# Reshaping an antibody against a bacterial pleckstrin homology domain

The target was a pleckstrin homology domain-containing protein from Actinomycetota, possibly a single domain of it. The binding site spanned several strands, a turn near the N-terminus and neighbouring helices.

Target sequence: MATITLHDGILAVRFTRFEKLAGLVRDLAVPVSSIVAARVEPDGLRAVRGLRAPGLGLPFVRKIGTWRSRAGSSLVSVRRGQPALVLNLTGAKYRQVVVGLDDPASYVDRLQV

Starting antibody Fv: VH: QVQLVQSGAEVKKPGSSVKVSCKASGGSINDFVISWVRQAPGQGLEWMGWILPKYDLTNYAQKFQGRVIITADESSNTAYMELNSLKSEDTAVYYCAKTEYKEIPITEPDESTPLDIWGQGTMVTVSS VL: DIVLTQTPLSLPVSLGDQASISCRSSQSLLHSNGYTYIHWYLQKPGQSPKLLIYKVSNRYSGVPDRFSGSGSGTDFTLKISRVEAEDLGVYFCSQSLPEMRFTFGAGTKLELK

A model of the two together, with the target as the first chain:
Amino acid sequence: MATITLHDGILAVRFTRFEKLAGLVRDLAVPVSSIVAARVEPDGLRAVRGLRAPGLGLPFVRKIGTWRSRAGSSLVSVRRGQPALVLNLTGAKYRQVVVGLDDPASYVDRLQV
Amino acid sequence: QVQLVQSGAEVKKPGSSVKVSCKASGGSINDFVISWVRQAPGQGLEWMGWILPKYDLTNYAQKFQGRVIITADESSNTAYMELNSLKSEDTAVYYCAKTEYKEIPITEPDESTPLDIWGQGTMVTVSS
Amino acid sequence: DIVLTQTPLSLPVSLGDQASISCRSSQSLLHSNGYTYIHWYLQKPGQSPKLLIYKVSNRYSGVPDRFSGSGSGTDFTLKISRVEAEDLGVYFCSQSLPEMRFTFGAGTKLELK
Repeated sequence: MATITLHDGILAVRFTRFEKLAGLVRDLAVPVSSIVAARVEPDGLRAVRGLRAPGLGLPFVRKIGTWRSRAGSSLVSVRRGQPALVLNLTGAKYRQVVVGLDDPASYVDRLQV
Repeated sequence: QVQLVQSGAEVKKPGSSVKVSCKASGGSINDFVISWVRQAPGQGLEWMGWILPKYDLTNYAQKFQGRVIITADESSNTAYMELNSLKSEDTAVYYCAKTEYKEIPITEPDESTPLDIWGQGTMVTVSS
Repeated sequence: DIVLTQTPLSLPVSLGDQASISCRSSQSLLHSNGYTYIHWYLQKPGQSPKLLIYKVSNRYSGVPDRFSGSGSGTDFTLKISRVEAEDLGVYFCSQSLPEMRFTFGAGTKLELK
């Protein structure tokens, strides 16, 4: 399961080895000022929109990788039955991060966006 | 113990560039945020920017945006600051300094000690 | 940019005196995580700056207990209970909010009368 860290205004999204290989993704770090919105999506799989780049997209089971749209790219790691933290970004490689977590609401409270 | 050792003094002409190195020992540069701070003769401290080498993430002061490039080389454990289009007002001592970077869960306290170890400084003189 | 205004700019003292240095910021340095991001550095003649106090009142390792920091919001103070010869030099306040985009006060020169 991916993890979220925060240190001195730098937020990092850390992926497991499996997620990096299956999704062809790297860990991401952004300044907190790049986060323009943070919310909880109760069903993380439904939060993912756009066309999948090379990565993992098992329908109704699990999505790991990059989803592309006209608005930009989404960095995704979610699975069935898991709520997700959704971060909308500005000035970054990705316009959105969608990460399944056990308690995404606590992250929204800490970020105070 | 962690130490930051900088490259030697430089004398440069206006319009040229300078690249100052900052080599870390006693710790991995990937565990640090490396900041560059300068001090003109008889003046105060001016932050220029930082790099988090682990993610190749940089952040620049607006005054230096477009003129400064901060990089790092993990294999040599060294950070670099390049300042372009030098002017006489760029004459200063250039310091590197570190802040520990830890992967701390967002739910835990941030205990960082900002700019706790500094390099010895590199005098850069810009004269015609 | 957050502006830090130090007063006084020069502080003549006798050894054994109490010294007090003020730093005022143009906006609150209190982060939503509950920490206040103001720090104090001492630069002795011919040396690099050294960290004294971080996050208002925490003494850095090896800093004598005659140094103390206090304040909240926008107004901060560094006190030296009994000035010693090794305390002479220039004191800088600094802030690291947001995202370690440091700014520094102009400095206070602590010098013998």

Residues are numbered sequentially along each chain, rather than by an antibody convention. All structures and binding effects described here were predicted by computation, not measured.

Initially, heavy CDR-H2 lay against target Ile10 and the stretch from Asp27 to Pro31. CDR-H3 ran alongside target Leu6 to Asp8 and reached the C-terminal helix, while light CDR-L3 met the turn and target Pro31 to Ser33. Each mutant was built from, and compared with, the current lead.

## Mutant 1

Heavy p.Glu100Pro + light p.Pro98Trp was expected to enhance affinity. Heavy Glu100 had only grazed target His7, whereas the proline hydrogen-bonded to it through the backbone. Neither residue at light position 98 made steady contact. Altered loop shape may have helped, but the mutations could not be credited separately. Both were carried forward.

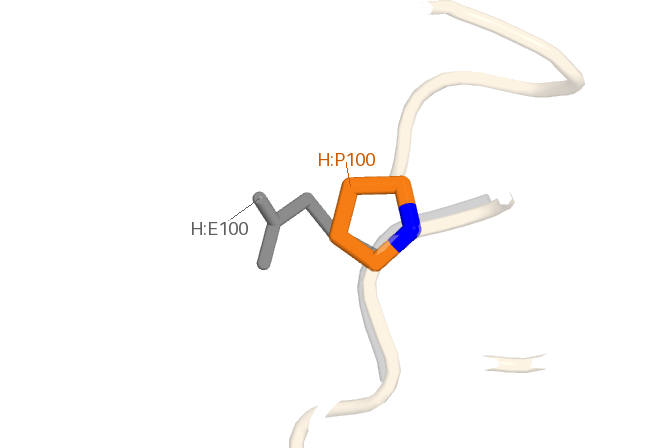
Heavy p.Glu100Pro, with no target residue near enough to draw; close-ups show old side chains in gray, new ones in orange and target residues in blue. These views use one predicted model apiece and draw its polar contacts as dashes; the description keeps to bonds found in a majority of the models.

## Mutant 2

Heavy p.Lys102His + p.Ile104Lys left predicted affinity about unchanged. Heavy His102 gained a backbone hydrogen bond to target His7, which the lysine had merely brushed. Heavy position 104 kept its main-chain bond to target Leu6, an interaction that needs no particular side chain. The current lead stayed.

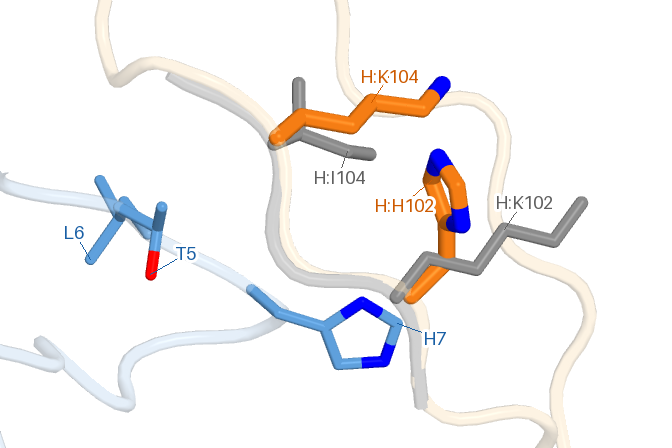
Heavy p.Lys102His and p.Ile104Lys beside target Thr5, Leu6 and His7.

## Mutant 3

Heavy p.Tyr55Met + p.Tyr101His + p.Glu103Tyr brought a large predicted loss, with no reliable binding pose. Heavy Tyr55 had covered target Asp27 to Ala29, heavy Tyr101 had rested on target His7, and heavy Glu103 had formed a salt bridge with target Arg14. Losing ring surface and a charge pair together probably cost too much.

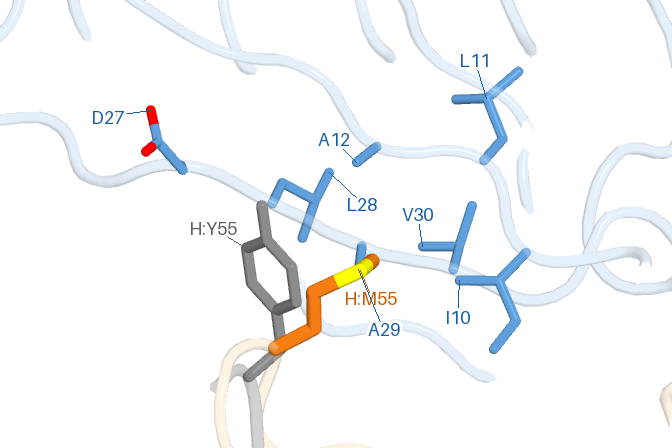
Heavy p.Tyr55Met, overlaid on the earlier pose, near target Ala12 and Asp27 to Ala29.

## Mutant 4

For heavy p.Tyr101Val + p.Ile106Val + light p.Tyr37Gly + p.Glu99Thr, the predicted effect was strongly negative, and the complex could not be placed confidently. Heavy Ile106 had nestled among target Leu6, Tyr107, Arg110 and Leu111, and light Glu99 had hydrogen-bonded to target Val32 and Ser33. Shorter side chains might reach neither spot. The rings touching target His7 and, faintly, Asp8 also disappeared.

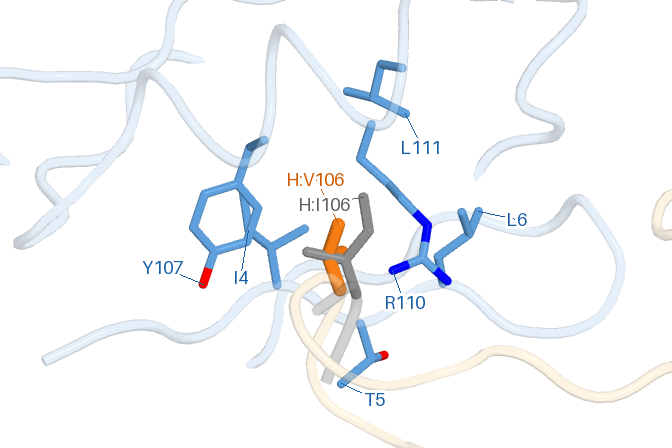
Heavy p.Ile106Val among target Ile4, Leu6, Tyr107, Arg110 and Leu111.

## Mutant 5

Heavy p.Val33Ala + p.Thr99Asn + p.Lys102His + p.Ile104Lys outperformed the current lead in silico. Heavy positions 102 and 104 behaved as in mutant 2, while 33 and 99 had little or no target contact. Elsewhere, heavy Glu103 gained a hydrogen bond to target Thr5 but lost packing on Arg14. Heavy Asp110 settled against target Leu6 and Asp8, relieving its close like-charge encounter with the latter.

Since the 102/104 pair alone had been neutral, the added mutations probably helped position CDR-H3, perhaps in concert with that pair. All four were kept.

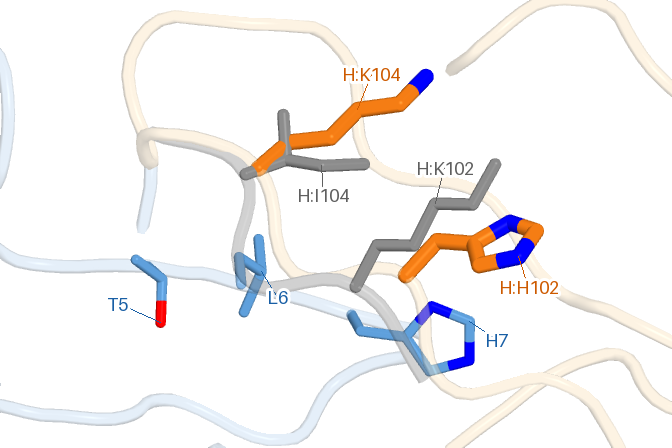
Heavy p.Lys102His and p.Ile104Lys alongside target Thr5 to His7.

## Mutant 6

Heavy p.Leu57Gln + p.Asp110Gly + p.Thr113Gln + light p.Glu99Gln was expected to reduce affinity sharply and gave no dependable pose. Heavy Leu57 had supplied nonpolar contact with target Ala29 and Pro31, and heavy Thr113 had touched target His7. Heavy Asp110 and light Glu99 had bonded to target backbone at Asp8/Gly9 and Val32/Ser33, respectively. Carboxylates are good acceptors for backbone amides, so removing both plausibly hurt.

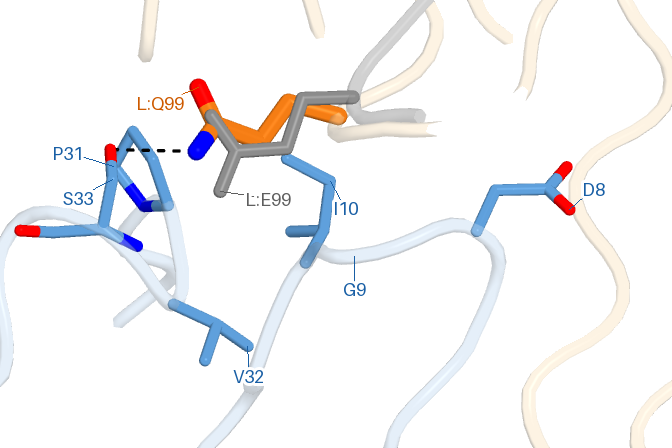
Light p.Glu99Gln near target Gly9, Pro31, Val32 and Ser33.

## Mutant 7

A large predicted loss followed heavy p.Tyr101Gly + p.Asp110Gly + p.Ser112Pro, again without a trustworthy pose. The original residues had surrounded target Leu6 to Gly9. The glycines removed a ring and a hydrogen-bonding side chain, and proline may have distorted the loop where heavy Ser112 had met target Asp8.

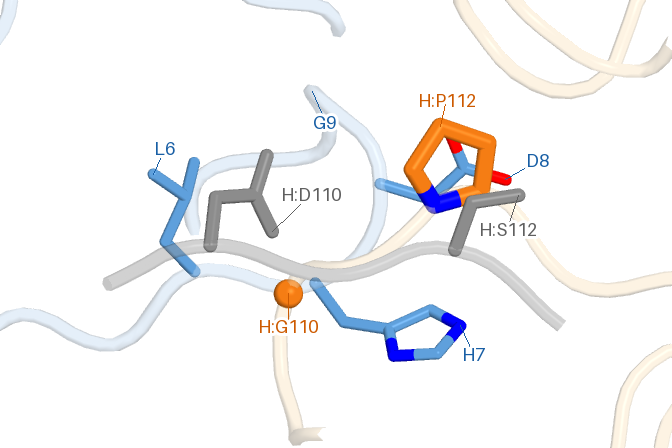
Heavy p.Asp110Gly and p.Ser112Pro, overlaid on the earlier pose, by target Leu6 to Gly9.

## Mutant 8

Heavy p.Trp50Ala + p.Tyr55Ile + p.Asn59Gln badly underperformed in silico. Heavy Ala50 lost the tryptophan's contact with target Ile10. Heavy Tyr55 had spanned target Ala12 and Asp27 to Ala29 and hydrogen-bonded to Arg14, but isoleucine retained only Ala29. Heavy position 59 stayed peripheral. Heavy Leu57 and light Met100 picked up contact with target Ile10, apparently too little to replace the rings.

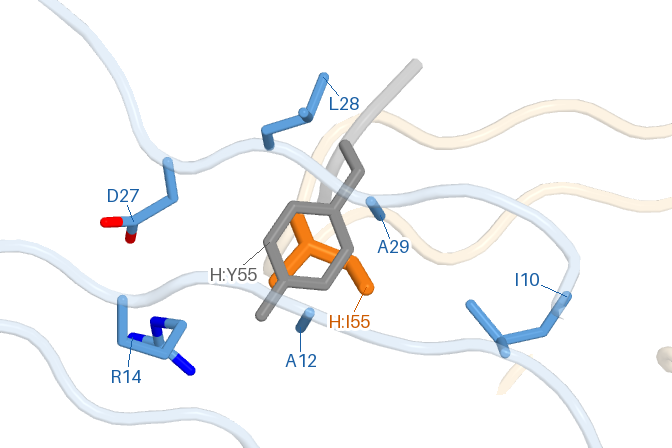
Heavy p.Tyr55Ile facing target Ala12, Arg14 and Asp27 to Ala29.

## Mutant 9

The predicted effect of heavy p.Leu57Asp + p.Tyr101Lys + p.Pro109Ser + light p.Glu99Gln was heavily negative, leaving the pose uncertain. Charges replaced the heavy residues resting on target Ala29, Pro31 and His7, and burying charge is costly. Light position 99 again lost its carboxylate. Heavy Pro109 had scarcely touched target Arg110, though it may have stiffened the loop.

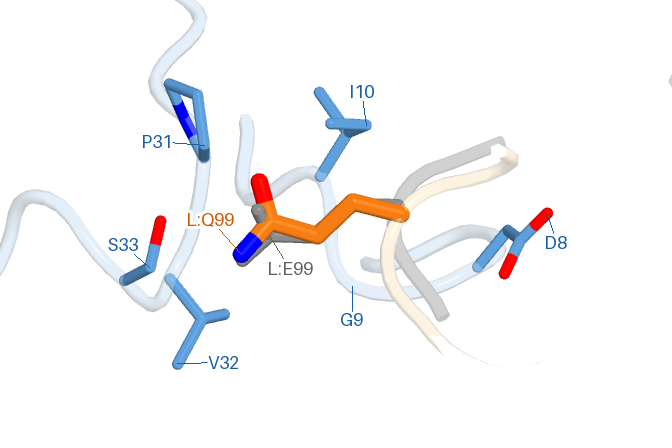
Light p.Glu99Gln, overlaid on the earlier pose, by target Gly9 and Pro31 to Ser33.

## Mutant 10

Heavy p.Asn59Asp + p.Glu103Lys + light p.Ser96Asp + p.Trp98Tyr was expected to reduce affinity greatly, and no convincing complex emerged. Reversing the charge of heavy Glu103 likely turned its salt bridge with target Arg14 into repulsion. Light Asp96 put an acid near target Asp8, and tyrosine shrank light Trp98, which by then lay against target Gly9 and Val32. Heavy Asn59 had been marginal.

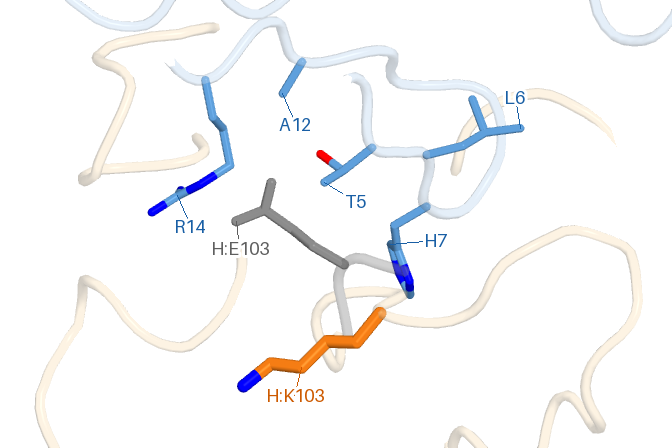
Heavy p.Glu103Lys, overlaid on the earlier pose, near target Thr5 and Arg14.

## Mutant 11

Heavy p.Tyr55Asn + p.Pro105Ile produced a steep predicted loss and no credible pose. Asparagine was probably too small for the tyrosine's patch around target Asp27 to Ala29. Heavy Pro105 had only skimmed target Ile4 and Thr5, so any cost there may have come through loop shape.

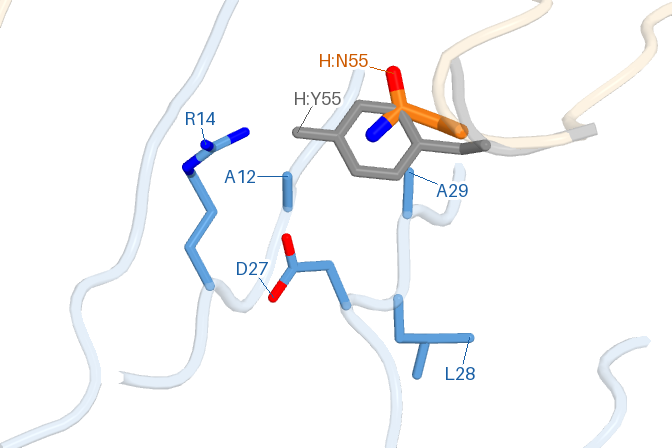
Heavy p.Tyr55Asn, overlaid on the earlier pose, near target Ala12, Arg14 and Ala29.

## Mutant 12

Heavy p.Thr113Asn + light p.Ser96Leu + p.Leu97Tyr + p.Glu99Asp underperformed severely in silico, with the pose unresolved. Light Asp99 kept the charge but was one carbon shorter, suggesting that reach toward target Val32 and Ser33 mattered too. However, the bulkier light residues 96 and 97 could have crowded target Asp8, and heavy Thr113's contact with target His7 was also at stake.

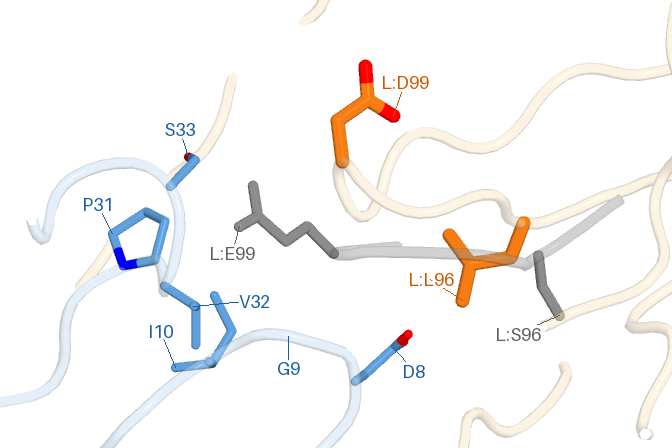
Light p.Glu99Asp and p.Ser96Leu near target Asp8, Gly9, Val32 and Ser33.

## Mutant 13

With heavy p.Leu52Val + p.Pro100Glu + light p.His31Gln, the predicted effect was positive. The restored heavy Glu100 kept the backbone bond to target His7, so that bond did not require proline. Heavy Val52 gave up a faint contact with target Ile10, and light position 31 had no steady contact before or after. These contacts did not explain the gain. The mutant became the current lead.

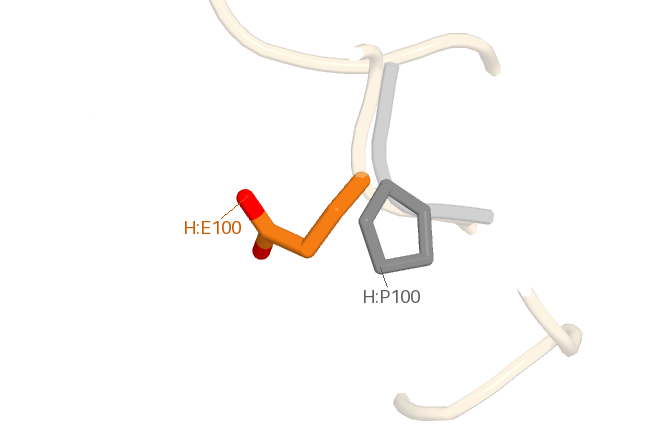
Heavy p.Pro100Glu, with no target residue close enough to draw.

## Mutant 14

Heavy p.Pro105Tyr + p.Ile106Gln + p.Glu111His + p.Thr113Lys led to a major predicted loss, without a reliable pose. Polar glutamine likely suited the largely hydrophobic pocket of target Ile4, Leu6, Tyr107 and Leu111 poorly. The other mutations could have disturbed heavy Glu111's main-chain bond to target Asp8, heavy Thr113's contact with target His7, or the loop's bend.

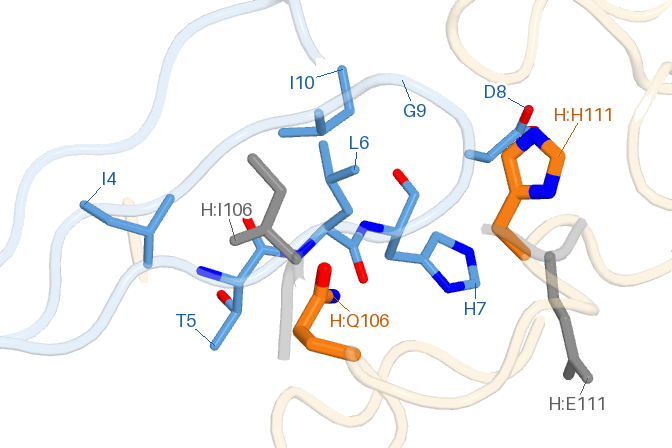
Heavy p.Ile106Gln and p.Glu111His, overlaid on the earlier pose, along target Ile4 to Ile10.

## Mutant 15

Heavy p.Tyr101His + p.His102Gln was expected to reduce affinity substantially. Heavy His101 still touched target His7 and Ile10, and heavy Gln102 kept the backbone bond to target His7. Nearby, heavy Ser112, heavy Thr113 and light Glu99 lost packing on target Asp8, His7 and Ile10, respectively, although heavy Leu57 gained Ile10. The fit around the turn may have loosened, which only partly explained so large a drop.

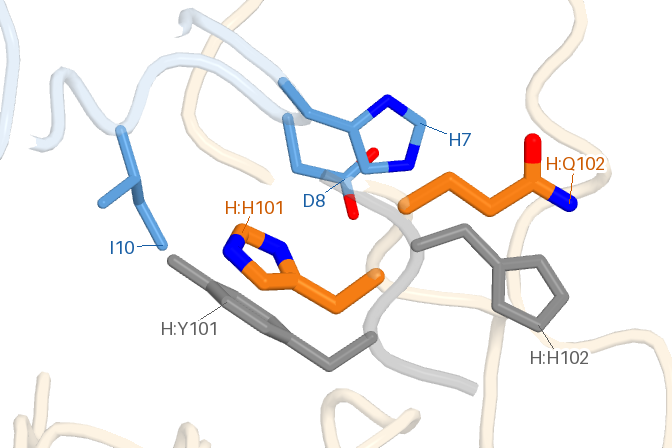
Heavy p.Tyr101His and p.His102Gln beside target His7, Asp8 and Ile10.

## Mutant 16

Heavy p.Asp110Tyr + light p.Trp98Phe fell far behind the current lead in silico. Heavy Tyr110 hydrogen-bonded to target Asp8 but lost the aspartate's bonds to the Asp8/Gly9 backbone and its contact with Leu6. Light Phe98 no longer covered target Gly9 and Val32. Either change could have weakened the modelled hold on the turn.

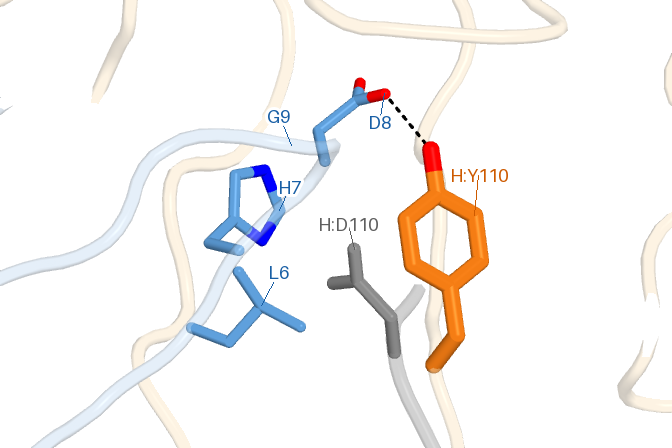
Heavy p.Asp110Tyr next to target Leu6 to Gly9.

## The resulting design

Mutant 13 was the best overall, with a confidently modelled interface and a large predicted gain over the start. It carried heavy p.Val33Ala + p.Leu52Val + p.Thr99Asn + p.Lys102His + p.Ile104Lys + light p.His31Gln + p.Pro98Trp.

Final sequence: VH: QVQLVQSGAEVKKPGSSVKVSCKASGGSINDFAISWVRQAPGQGLEWMGWIVPKYDLTNYAQKFQGRVIITADESSNTAYMELNSLKSEDTAVYYCAKNEYHEKPITEPDESTPLDIWGQGTMVTVSS VL: DIVLTQTPLSLPVSLGDQASISCRSSQSLLQSNGYTYIHWYLQKPGQSPKLLIYKVSNRYSGVPDRFSGSGSGTDFTLKISRVEAEDLGVYFCSQSLWEMRFTFGAGTKLELK

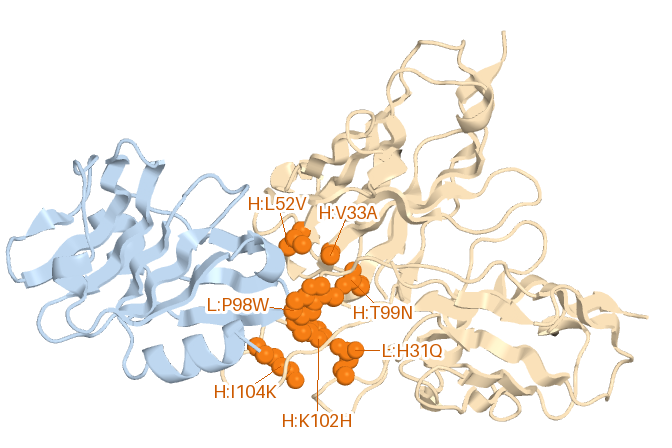
The final complex, with the target pale blue, the binder pale orange and side chains that differ from the start as orange spheres.

## What the target wants

Because mutations came in groups, single-position preferences remained inferences. The predictions favored a CDR-H3 that bonded through its backbone along target Ile4 to Asp8 and placed hydrophobic heavy Ile106 between that strand and the C-terminal helix.

They favored large aromatics at heavy Trp50 and Tyr101 around target Ile10 and His7, heavy Tyr55 over target Ala12 and Ala29, and light Trp98 against target Gly9 and Val32. Nonpolar heavy Leu57 suited target Pro31. Three acids supplied polar anchors: heavy Glu103 for target Arg14, heavy Asp110 for the Asp8/Gly9 backbone, and light Glu99 for target Val32 and Ser33.

The predictions argued against shrinking those rings, making the hydrophobic contacts polar, or shortening, neutralizing or reversing those acids. They favored keeping these anchors and varying the lightly contacting positions around them.